# An antibody Fv against a Heteroderinae FH2 domain-containing protein

A proline at the start of a helix was the landmark of this site, with three heavy-chain side chains of the starting antibody gathered around its ring. The target was an FH2 domain-containing protein from Heteroderinae, possibly just one domain of it. All structures and outcomes here were computed, so experiments might tell a different story.

Target sequence: MFCCGLLDKSELPDHLASALPADVVASINTLLGNKSLSREQKAQQIDDILKTVPDEVLEKLPEPPHFAQLPTEVKDHLKQMRRDCKHKSIAEKKEAFKAYLGTLPPEQQAILMKEMK

Starting Fv: VH: EVQLVQSGAEVKKPGSSVKVSCKASGGIFRNFVFSWVRQAPGQGLEWMGAILPYYDKTNYAQKFQGRVTITADESTSTAYMELSSLRSEDTAVYYCARELIPEGAFDYWGQGTLVTVSS VL: NFMLTQPHSVSESPGKTVTISCTRSSGSIDDNDVQWYQQRPGSAPTTVIYEDFGLPSGVPDRFSGSIDSSSNSASLTISGLKTEDEADYYCQSYDDSTKYVVFGGGTKLTVL

Predicted structure:
């Protein structure tokens, strides 16, 4: 799930940039730095780029801070959701994510909302 | 399908109390924050307070502290708001609204409950 | 704590664009997300913008939200105005220090 916090940055954080293919990083950083794109436009174009990245690469990305507080089953569910929803629209992905959040205790909801932003 | 259904309109005398219910369907009730928001005739929205049923934790706007009590019953998936020592300026439509986390948007609103306080 | 100030009313013709402002009195507009609600007469409010810019499913993309840090304000912009857009609009944010929900005073949009 794209989050608003990443879309506010001008480039990917170093820990993410070092774990993705260089051409993917360059493409995403170009979009993040483009002030003429809306947040919705940036989110859509970044989603299109990430669809081209193999699942095994995405699954090896460093976990966000505080993810250690989440049960393994929650992390596994999110991984499966990303695979299942990869080619769905951003609106469908957001709806699925919010539906899943509602099944979790409030502390876990808060972690996911902040870390996935 | 998420739905918030509120109890019906009430007419109350000054000095009495009113208790409005908000039955939630869809989703796991205890995992959401339920807020109460009122709107006097011709006026704007005014937040009164909220409950997170998971922890039975409430927060009340200072204006209503001491007069408002917000509760939740997980067995019926129902939130309640009770306002005591009613005055004519408490005449308003009372809404319940749900949010996914304490700092999120209200994603669903009840239909509203008109409470009229008149002598 | 802070207040959110909106114009009391705005009006514009069908097909045109209107912008409704929401100015935060103290602290930064950037501190918390801003939501926008539409309320037609006799109806409960519905969300038209969440998290500053987000568009709920079913809300037309002619609705958009924006933030201006220099004026400490949020804005709701409605392009291609339709008569059905005639409603009251409220901005809302959250006060972290008190954990209170804060609403703007509301803006009546008239489409003439």
């Amino acid at each position: 799930m794209f989050c608003c916090g990443l879309l506010d940055k001008s480039e990917l954080p170093d820990h993410l940039a070092s774990a993705l293919p260089a051409d993917v990083v360059a493409s995403i950083n170009t979009l993040l730095g483009n002030k003429s794109l809306s947040r919705e436009q940036k989110a859509q174009q970044i989603d299109d780029i990430l669809k081209t990245v193999p699942d095994e690469v995405l699954e090896k990305l460093p976990e966000p801070p505080h993810f250690a507080q989440l049960p393994t089953e929650v992390k596994d569910h999110l991984k499966q959701m990303r695979r299942d929803c990869k080619h769905k629209s951003i609106a469908e992905k957001k709806e699925a994510f919010k539906a899943y959040l509602g099944t979790l205790p409030p502390e876990q909801q808060a972690i996911l909302m902040k870390e996935m932003k | 399908e998420v739905q918030l259904v509120q109890s019906g309109a009430e007419v109350k005398k000054p000095g009495s109390s009113v208790k409005v219910s908000c039955k939630a369907s869809g989703g796991i009730f205890r995992n959401f924050v339920f807020s109460w928001v009122r709107q006097a005739p011709g006026q704007g929205l005014e937040w009164m307070g909220a409950i997170l049923p998971y922890y039975d934790k409430t927060n009340y706007a200072q204006k209503f502290q001491g007069r408002v009590t917000i509760t939740a019953d997980e067995s019926t998936s129902t939130a309640y708001m009770e306002l005591s020592s009613l005055r004519s300026e408490d005449t308003a439509v009372y809404y319940c609204a749900r949010e996914l986390i304490p700092e999120g948007a209200f994603d669903y609103w009840g239909q509203g409950t008109l409470v009229t306080v008149s002598s | 704590n802070f207040m959110l100030t909106q114009p009391h009313s705005v009006s514009e013709s069908p097909g045109k664009t209107v912008t409704i402002s929401c100015t935060r009195s103290s602290g930064s507009i950037d501190d918390n997300d801003v939501q926008w609600y539409q309320q037609r007469p006799g109806s409960a409010p519905t969300t038209v913008i969440y998290e500053d810019f987000g568009l709920p499913s079913g809300v037309p993309d002619r609705f958009s939200g924006s933030i201006d840090s220099s004026s400490n304000s949020a804005s709701l912009t409605i392009s291609g105005l339709k008569t059905e857009d005639e409603a009251d609009y409220y901005c809302q944010s959250y006060d972290d220090s008190t954990k209170y929900v804060v609403f703007g005073g509301g803006t009546k949009l008239t489409v003439l």

That proline was target Pro106. Numbering is sequential along each chain, with no antibody scheme, and binder residues are marked heavy or light. Each mutant was compared with the parent, the best design up to that point.

## Heavy Tyr54Pro

In the presence of heavy Tyr54Pro, predicted binding appeared greatly diminished. The CDR-H2 tyrosine had rested against target Pro105 and Pro106, and the mutant could not be placed reliably. Aromatic rings stack well on prolines, so the change probably removed a useful surface, and it may also have distorted the loop.

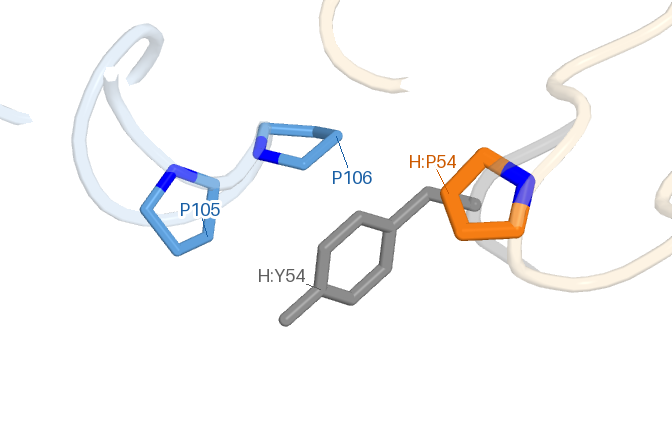
Heavy Tyr54Pro is overlaid on the parent's pose, with the old side chain gray, the new one orange, and target Pro105 and Pro106 blue. The close-ups each come from a single predicted structure, whose polar contacts are dashed; the description keeps to bonds found in a majority of the models.

## Heavy Leu52Ala + heavy Tyr54Leu + light Tyr50Thr

This mutant was predicted to leave the antibody far less able to bind. Heavy Leu52 and Tyr54 had both covered target Pro106, while light Tyr50 grazed target Lys94 and Lys98. No convincing complex emerged. Thinner packing around the proline was a plausible cause, though no single change could be blamed.

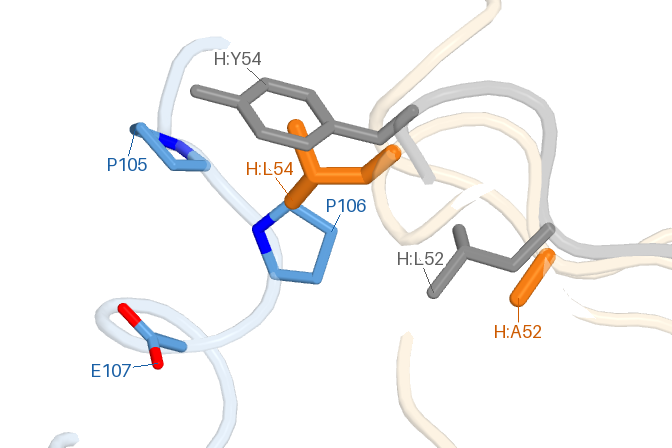
Heavy Leu52Ala + heavy Tyr54Leu are overlaid on the parent's pose beside target Pro105, Pro106 and Glu107.

## Heavy Ile28Val + heavy Tyr54Phe + heavy Tyr55Asn

The thing to know about this trio is that it sharply weakened the modelled interaction. Heavy Ile28 had touched target Thr103, and both tyrosines had lain against target Pro106. The pose became uncertain, so keeping a ring at heavy position 54 was not enough in this company.

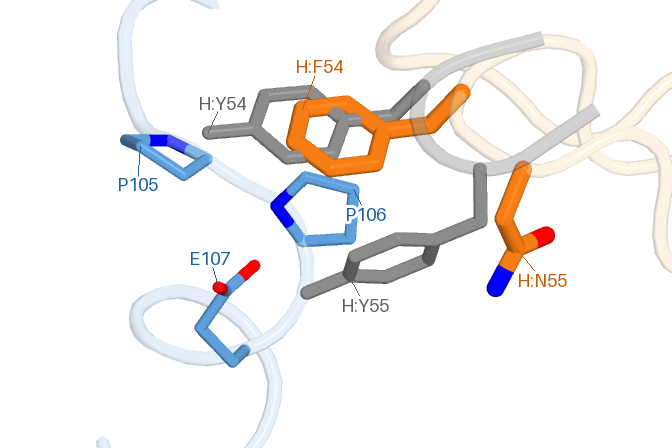
Heavy Tyr54Phe + heavy Tyr55Asn are shown with target Pro105, Pro106 and Glu107.

## Heavy Ile101Phe

With heavy Ile101Phe present, the antibody's hold was predicted to tighten, and this mutant became the parent. The CDR-H3 isoleucine had leaned on target Gln109 and Met113. The phenylalanine instead reached target Pro106 and hydrogen-bonded through its backbone to target Gln109, either of which may have helped.

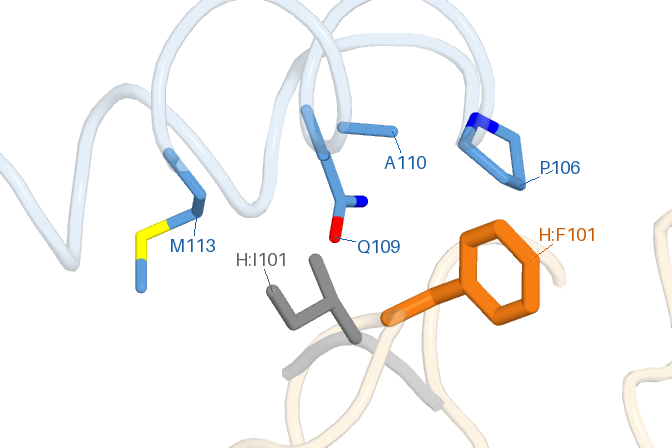
Heavy Ile101Phe is shown with target Pro106, Gln109, Ala110 and Met113.

## Heavy Ile28Ser

When it came to heavy Ile28Ser, computed binding got much worse. The CDR-H1 isoleucine had sat against target Thr103, and serine gave no dependable pose. A small polar side chain probably could not replace that nonpolar contact.

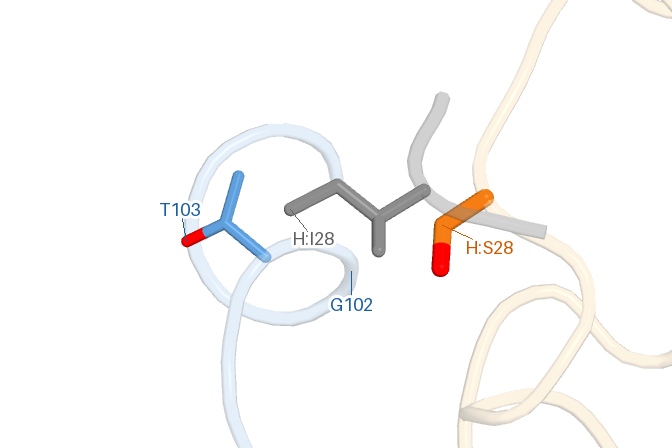
Heavy Ile28Ser is shown beside target Gly102 and Thr103.

## Heavy Leu100Asn + light Asp33Asn + light Tyr50Phe

As a result of these changes, much predicted affinity was lost. Heavy Leu100 had contacted target Lys98 and Leu101, light Tyr50 had met the same lysine, and light Asp33 had formed a salt bridge with target Lys117. The mutant had no trustworthy placement, and the effects of losing a hydrophobic side chain, a charge and a hydroxyl could not be separated.

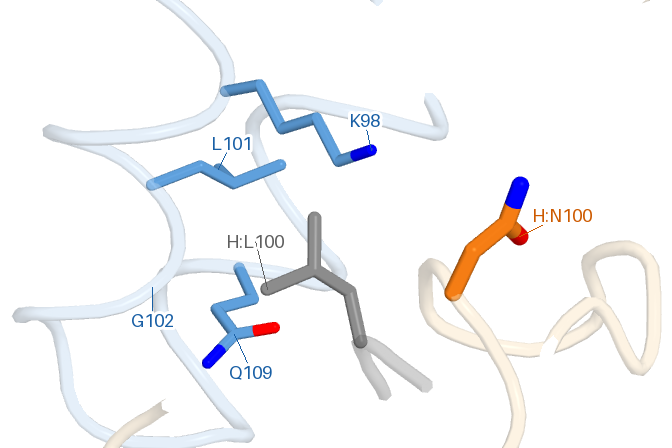
Heavy Leu100Asn is shown with target Lys98, Leu101, Gly102 and Gln109.

## Light Glu51Arg

In the presence of light Glu51Arg, modelled binding appeared essentially unaffected, and the parent was kept. The glutamate's salt bridge to target Lys98 gave way to arginine contacts with target Met113 and Lys117, including a hydrogen bond to the methionine's backbone. Heavy Leu100 also lost touch with target Leu101. Gains and losses apparently cancelled.

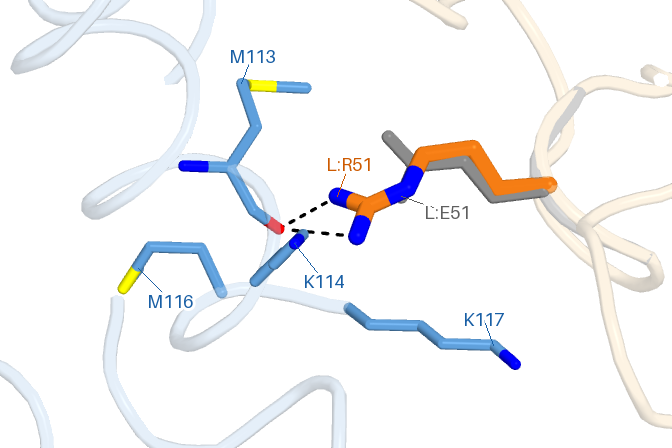
Light Glu51Arg is shown near target Met113, Lys114, Met116 and Lys117, with the parent overlaid on the new pose.

## Heavy Phe101Trp

The heavy Phe101Trp mutant was expected to be far less able to bind. Phenylalanine had engaged target Pro106 and Gln109, whereas tryptophan yielded no credible complex. Since both isoleucine and phenylalanine had fitted here, the indole was probably too bulky.

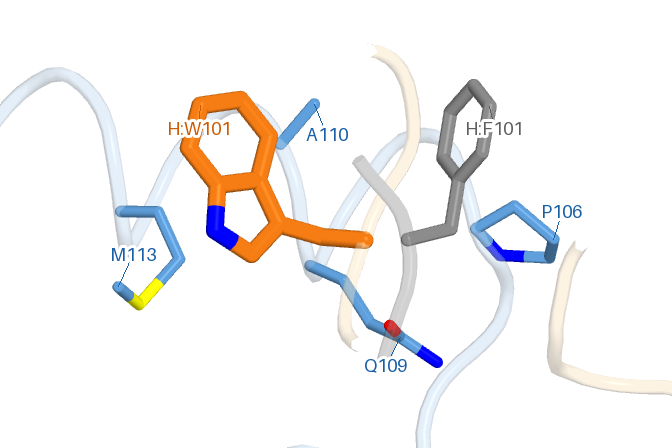
Heavy Phe101Trp is shown among target Pro106, Gln109, Ala110 and Met113.

## Heavy Pro102Leu

Heavy Pro102Leu strengthened the predicted interaction and was carried forward. The local contact did not explain this, since proline had pressed on target Ala110 and leucine only brushed it. However, heavy Glu103 gained a salt bridge to target Lys98, suggesting that removing the proline let CDR-H3 settle differently.

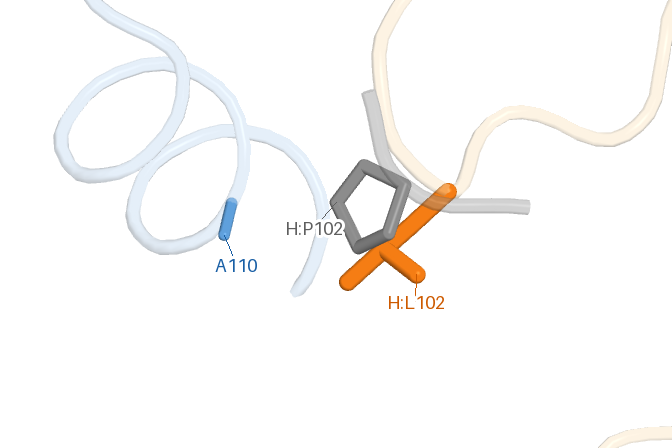
Heavy Pro102Leu is shown beside target Ala110.

## Heavy Ala105Asp

With heavy Ala105Asp present, the antibody's grip was predicted to hold about steady, and the parent stayed. Alanine had scarcely reached target Lys98, while aspartate formed a salt bridge with it. The cost of stripping water from the charges may have offset the attraction.

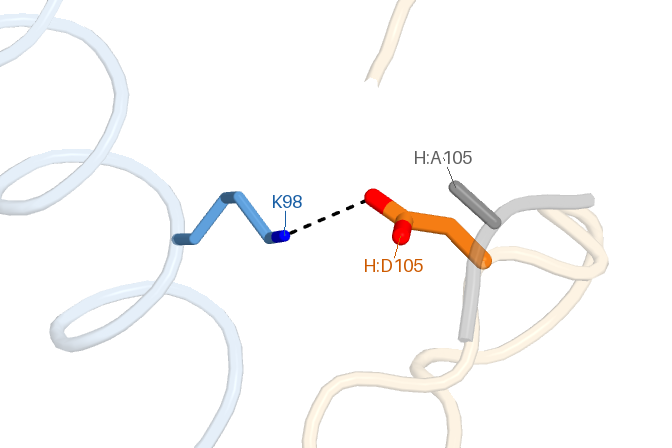
Heavy Ala105Asp is shown beside target Lys98.

## Heavy Tyr54Ala + light Glu51Arg + light Phe53Pro

When it came to this combination, predicted binding got far worse. In the parent, heavy Tyr54 covered the target's proline pair, light Glu51 paired with target Lys94 and Lys98, and light Phe53 lay on target Glu40 and Ala43. The mutant found no reliable pose. The arginine alone had been tolerated in an earlier parent, which cast suspicion on the two lost rings without proving the case.

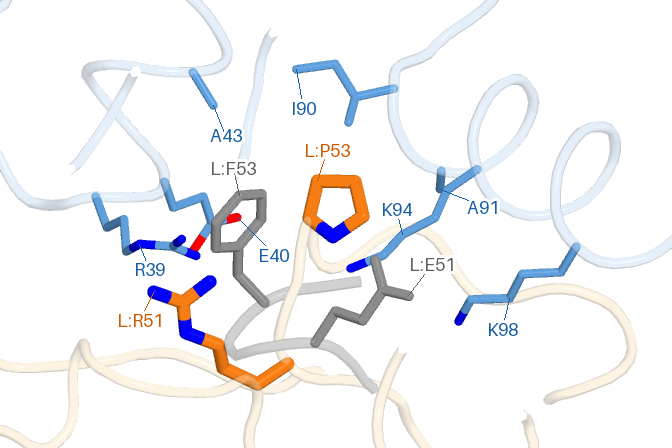
Light Glu51Arg + light Phe53Pro are shown with target Arg39, Glu40, Ala43, Ile90, Ala91, Lys94 and Lys98.

## Heavy Phe101Ile + light Phe53Trp + light Gly54Ile

As a result of these changes, predicted affinity was gained, and all three passed into the parent. Light Trp53 kept the contacts with target Glu40 and Ala43 and added target Ile90. Light Ile54 reached target Ala91, where glycine had made no lasting contact.

The restored heavy Ile101 gave up the backbone hydrogen bond but lay against target Pro106, Gln109 and Ala110, and heavy Leu102 now settled on that alanine too. The broader nonpolar footprint of CDR-L2 was an attractive explanation, although no mutant isolated it.

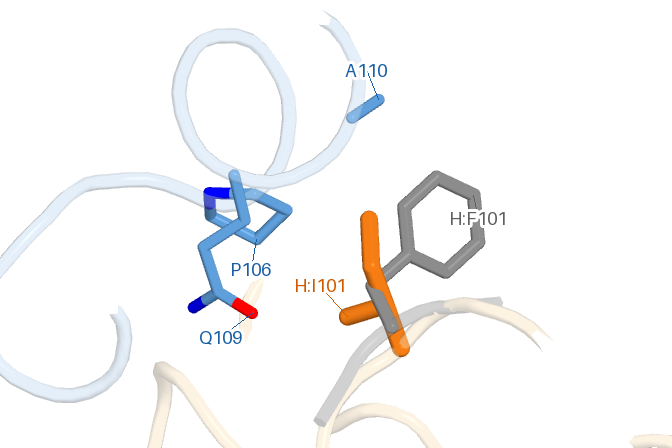
Heavy Phe101Ile is shown with target Pro106, Gln109 and Ala110.

## Heavy Tyr54Val + light Trp53His + light Ser57Val

In the presence of these changes, computed binding appeared severely diminished. Heavy Tyr54 had covered the target's proline pair, light Trp53 had spanned target Glu40, Ala43 and Ile90, and light Ser57 had skimmed target Glu95. No dependable pose remained, perhaps because two separate patches lost aromatic surface at once.

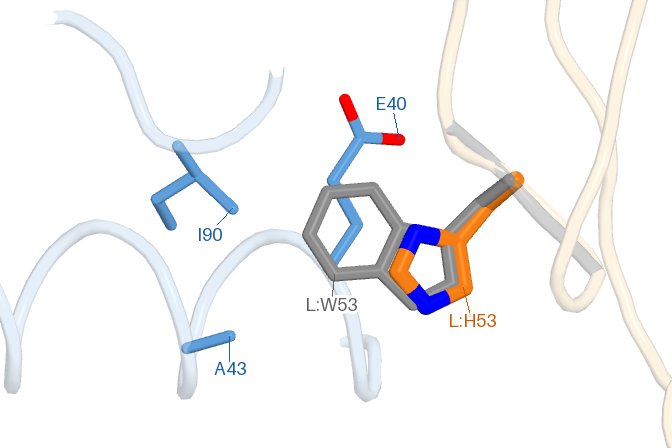
Light Trp53His is overlaid on the parent's pose beside target Glu40, Ala43 and Ile90.

## Light Glu51Tyr

Light Glu51Tyr was predicted to leave the antibody much less able to bind. The glutamate had lain along target Lys94 and formed a salt bridge with it, while tyrosine met target Met116 instead. New salt bridges, from heavy Asp107 to target Lys98 and from light Asp52 to target Arg39, suggested a shifted pose. Lost negative charge alone was an incomplete explanation, since arginine had earlier been tolerated here.

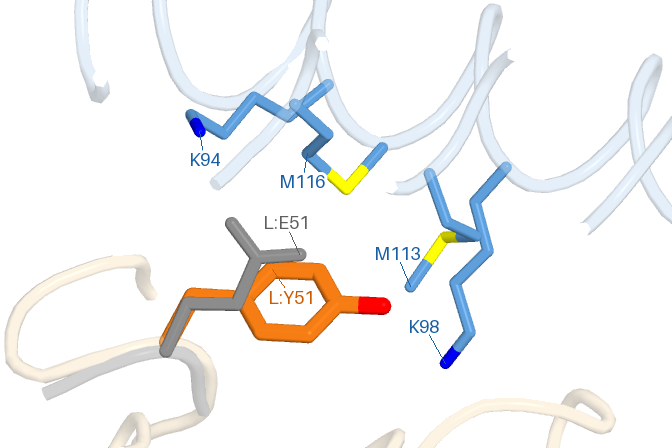
Light Glu51Tyr is shown with target Lys94, Lys98, Met113 and Met116.

## Light Asp33Ile

The thing to know about light Asp33Ile is that it weakened the predicted interaction. In this parent the aspartate only just reached target Lys117, and isoleucine made no consistent contact. So faint a contact hardly explained the loss, though longer-range attraction to the lysine may have mattered.

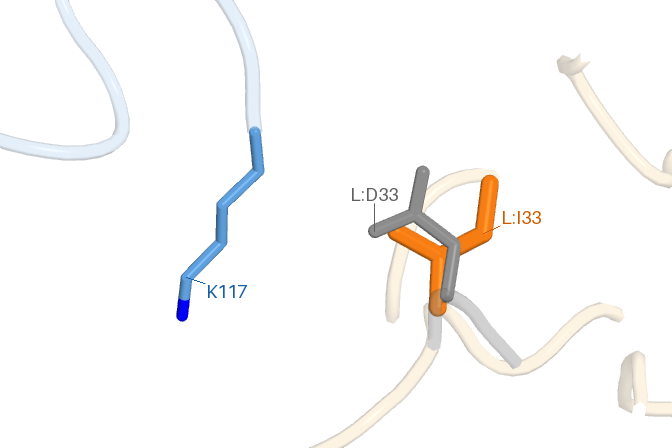
Light Asp33Ile is shown with target Lys117.

## The final design and what the target wanted

The best design carried heavy Pro102Leu + light Phe53Trp + light Gly54Ile, with heavy position 101 back at isoleucine. It was predicted to bind far better than the start, and its interface was modelled with confidence.

Final Fv: VH: EVQLVQSGAEVKKPGSSVKVSCKASGGIFRNFVFSWVRQAPGQGLEWMGAILPYYDKTNYAQKFQGRVTITADESTSTAYMELSSLRSEDTAVYYCARELILEGAFDYWGQGTLVTVSS VL: NFMLTQPHSVSESPGKTVTISCTRSSGSIDDNDVQWYQQRPGSAPTTVIYEDWILPSGVPDRFSGSIDSSSNSASLTISGLKTEDEADYYCQSYDDSTKYVVFGGGTKLTVL

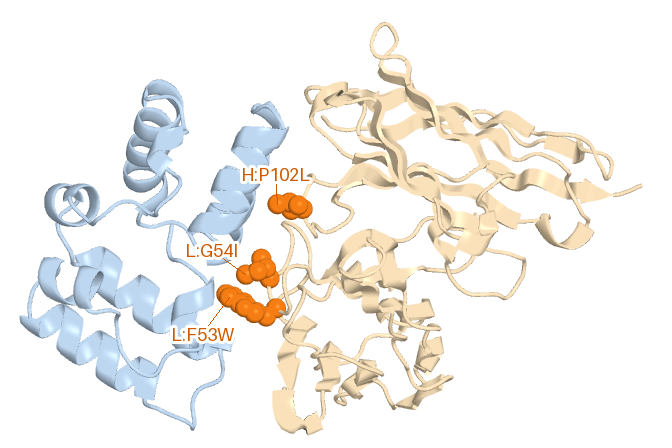
The whole final complex is shown with the target pale blue, the antibody pale orange, and side chains that differ from the start as orange spheres.

The predictions favored a nonpolar, aromatic cover for target Pro105 and Pro106, supplied by heavy Leu52, Tyr54 and Tyr55. Beside it, heavy Ile28 met target Thr103, while heavy Asn31 and Phe32, never varied, contributed hydrogen bonds and packing around target Gly102. In CDR-H3 they favored leucines at heavy positions 100 and 102, with isoleucine or phenylalanine between them. On the light chain, the preferred arrangement put bulky hydrophobic side chains at positions 53 and 54 against target Ile90 and Ala91, with light Tyr50 on target Lys98 and light Glu51 paired with target Lys94.

The predictions disfavored serine at heavy 28, tryptophan at heavy 101, tyrosine at light 51 and isoleucine at light 33. Every mutant that replaced heavy Tyr54 also fared far worse, although only proline was tried alone. Extra salt bridges were no guarantee of better predicted binding, and every improved design kept the cover over the target's prolines intact.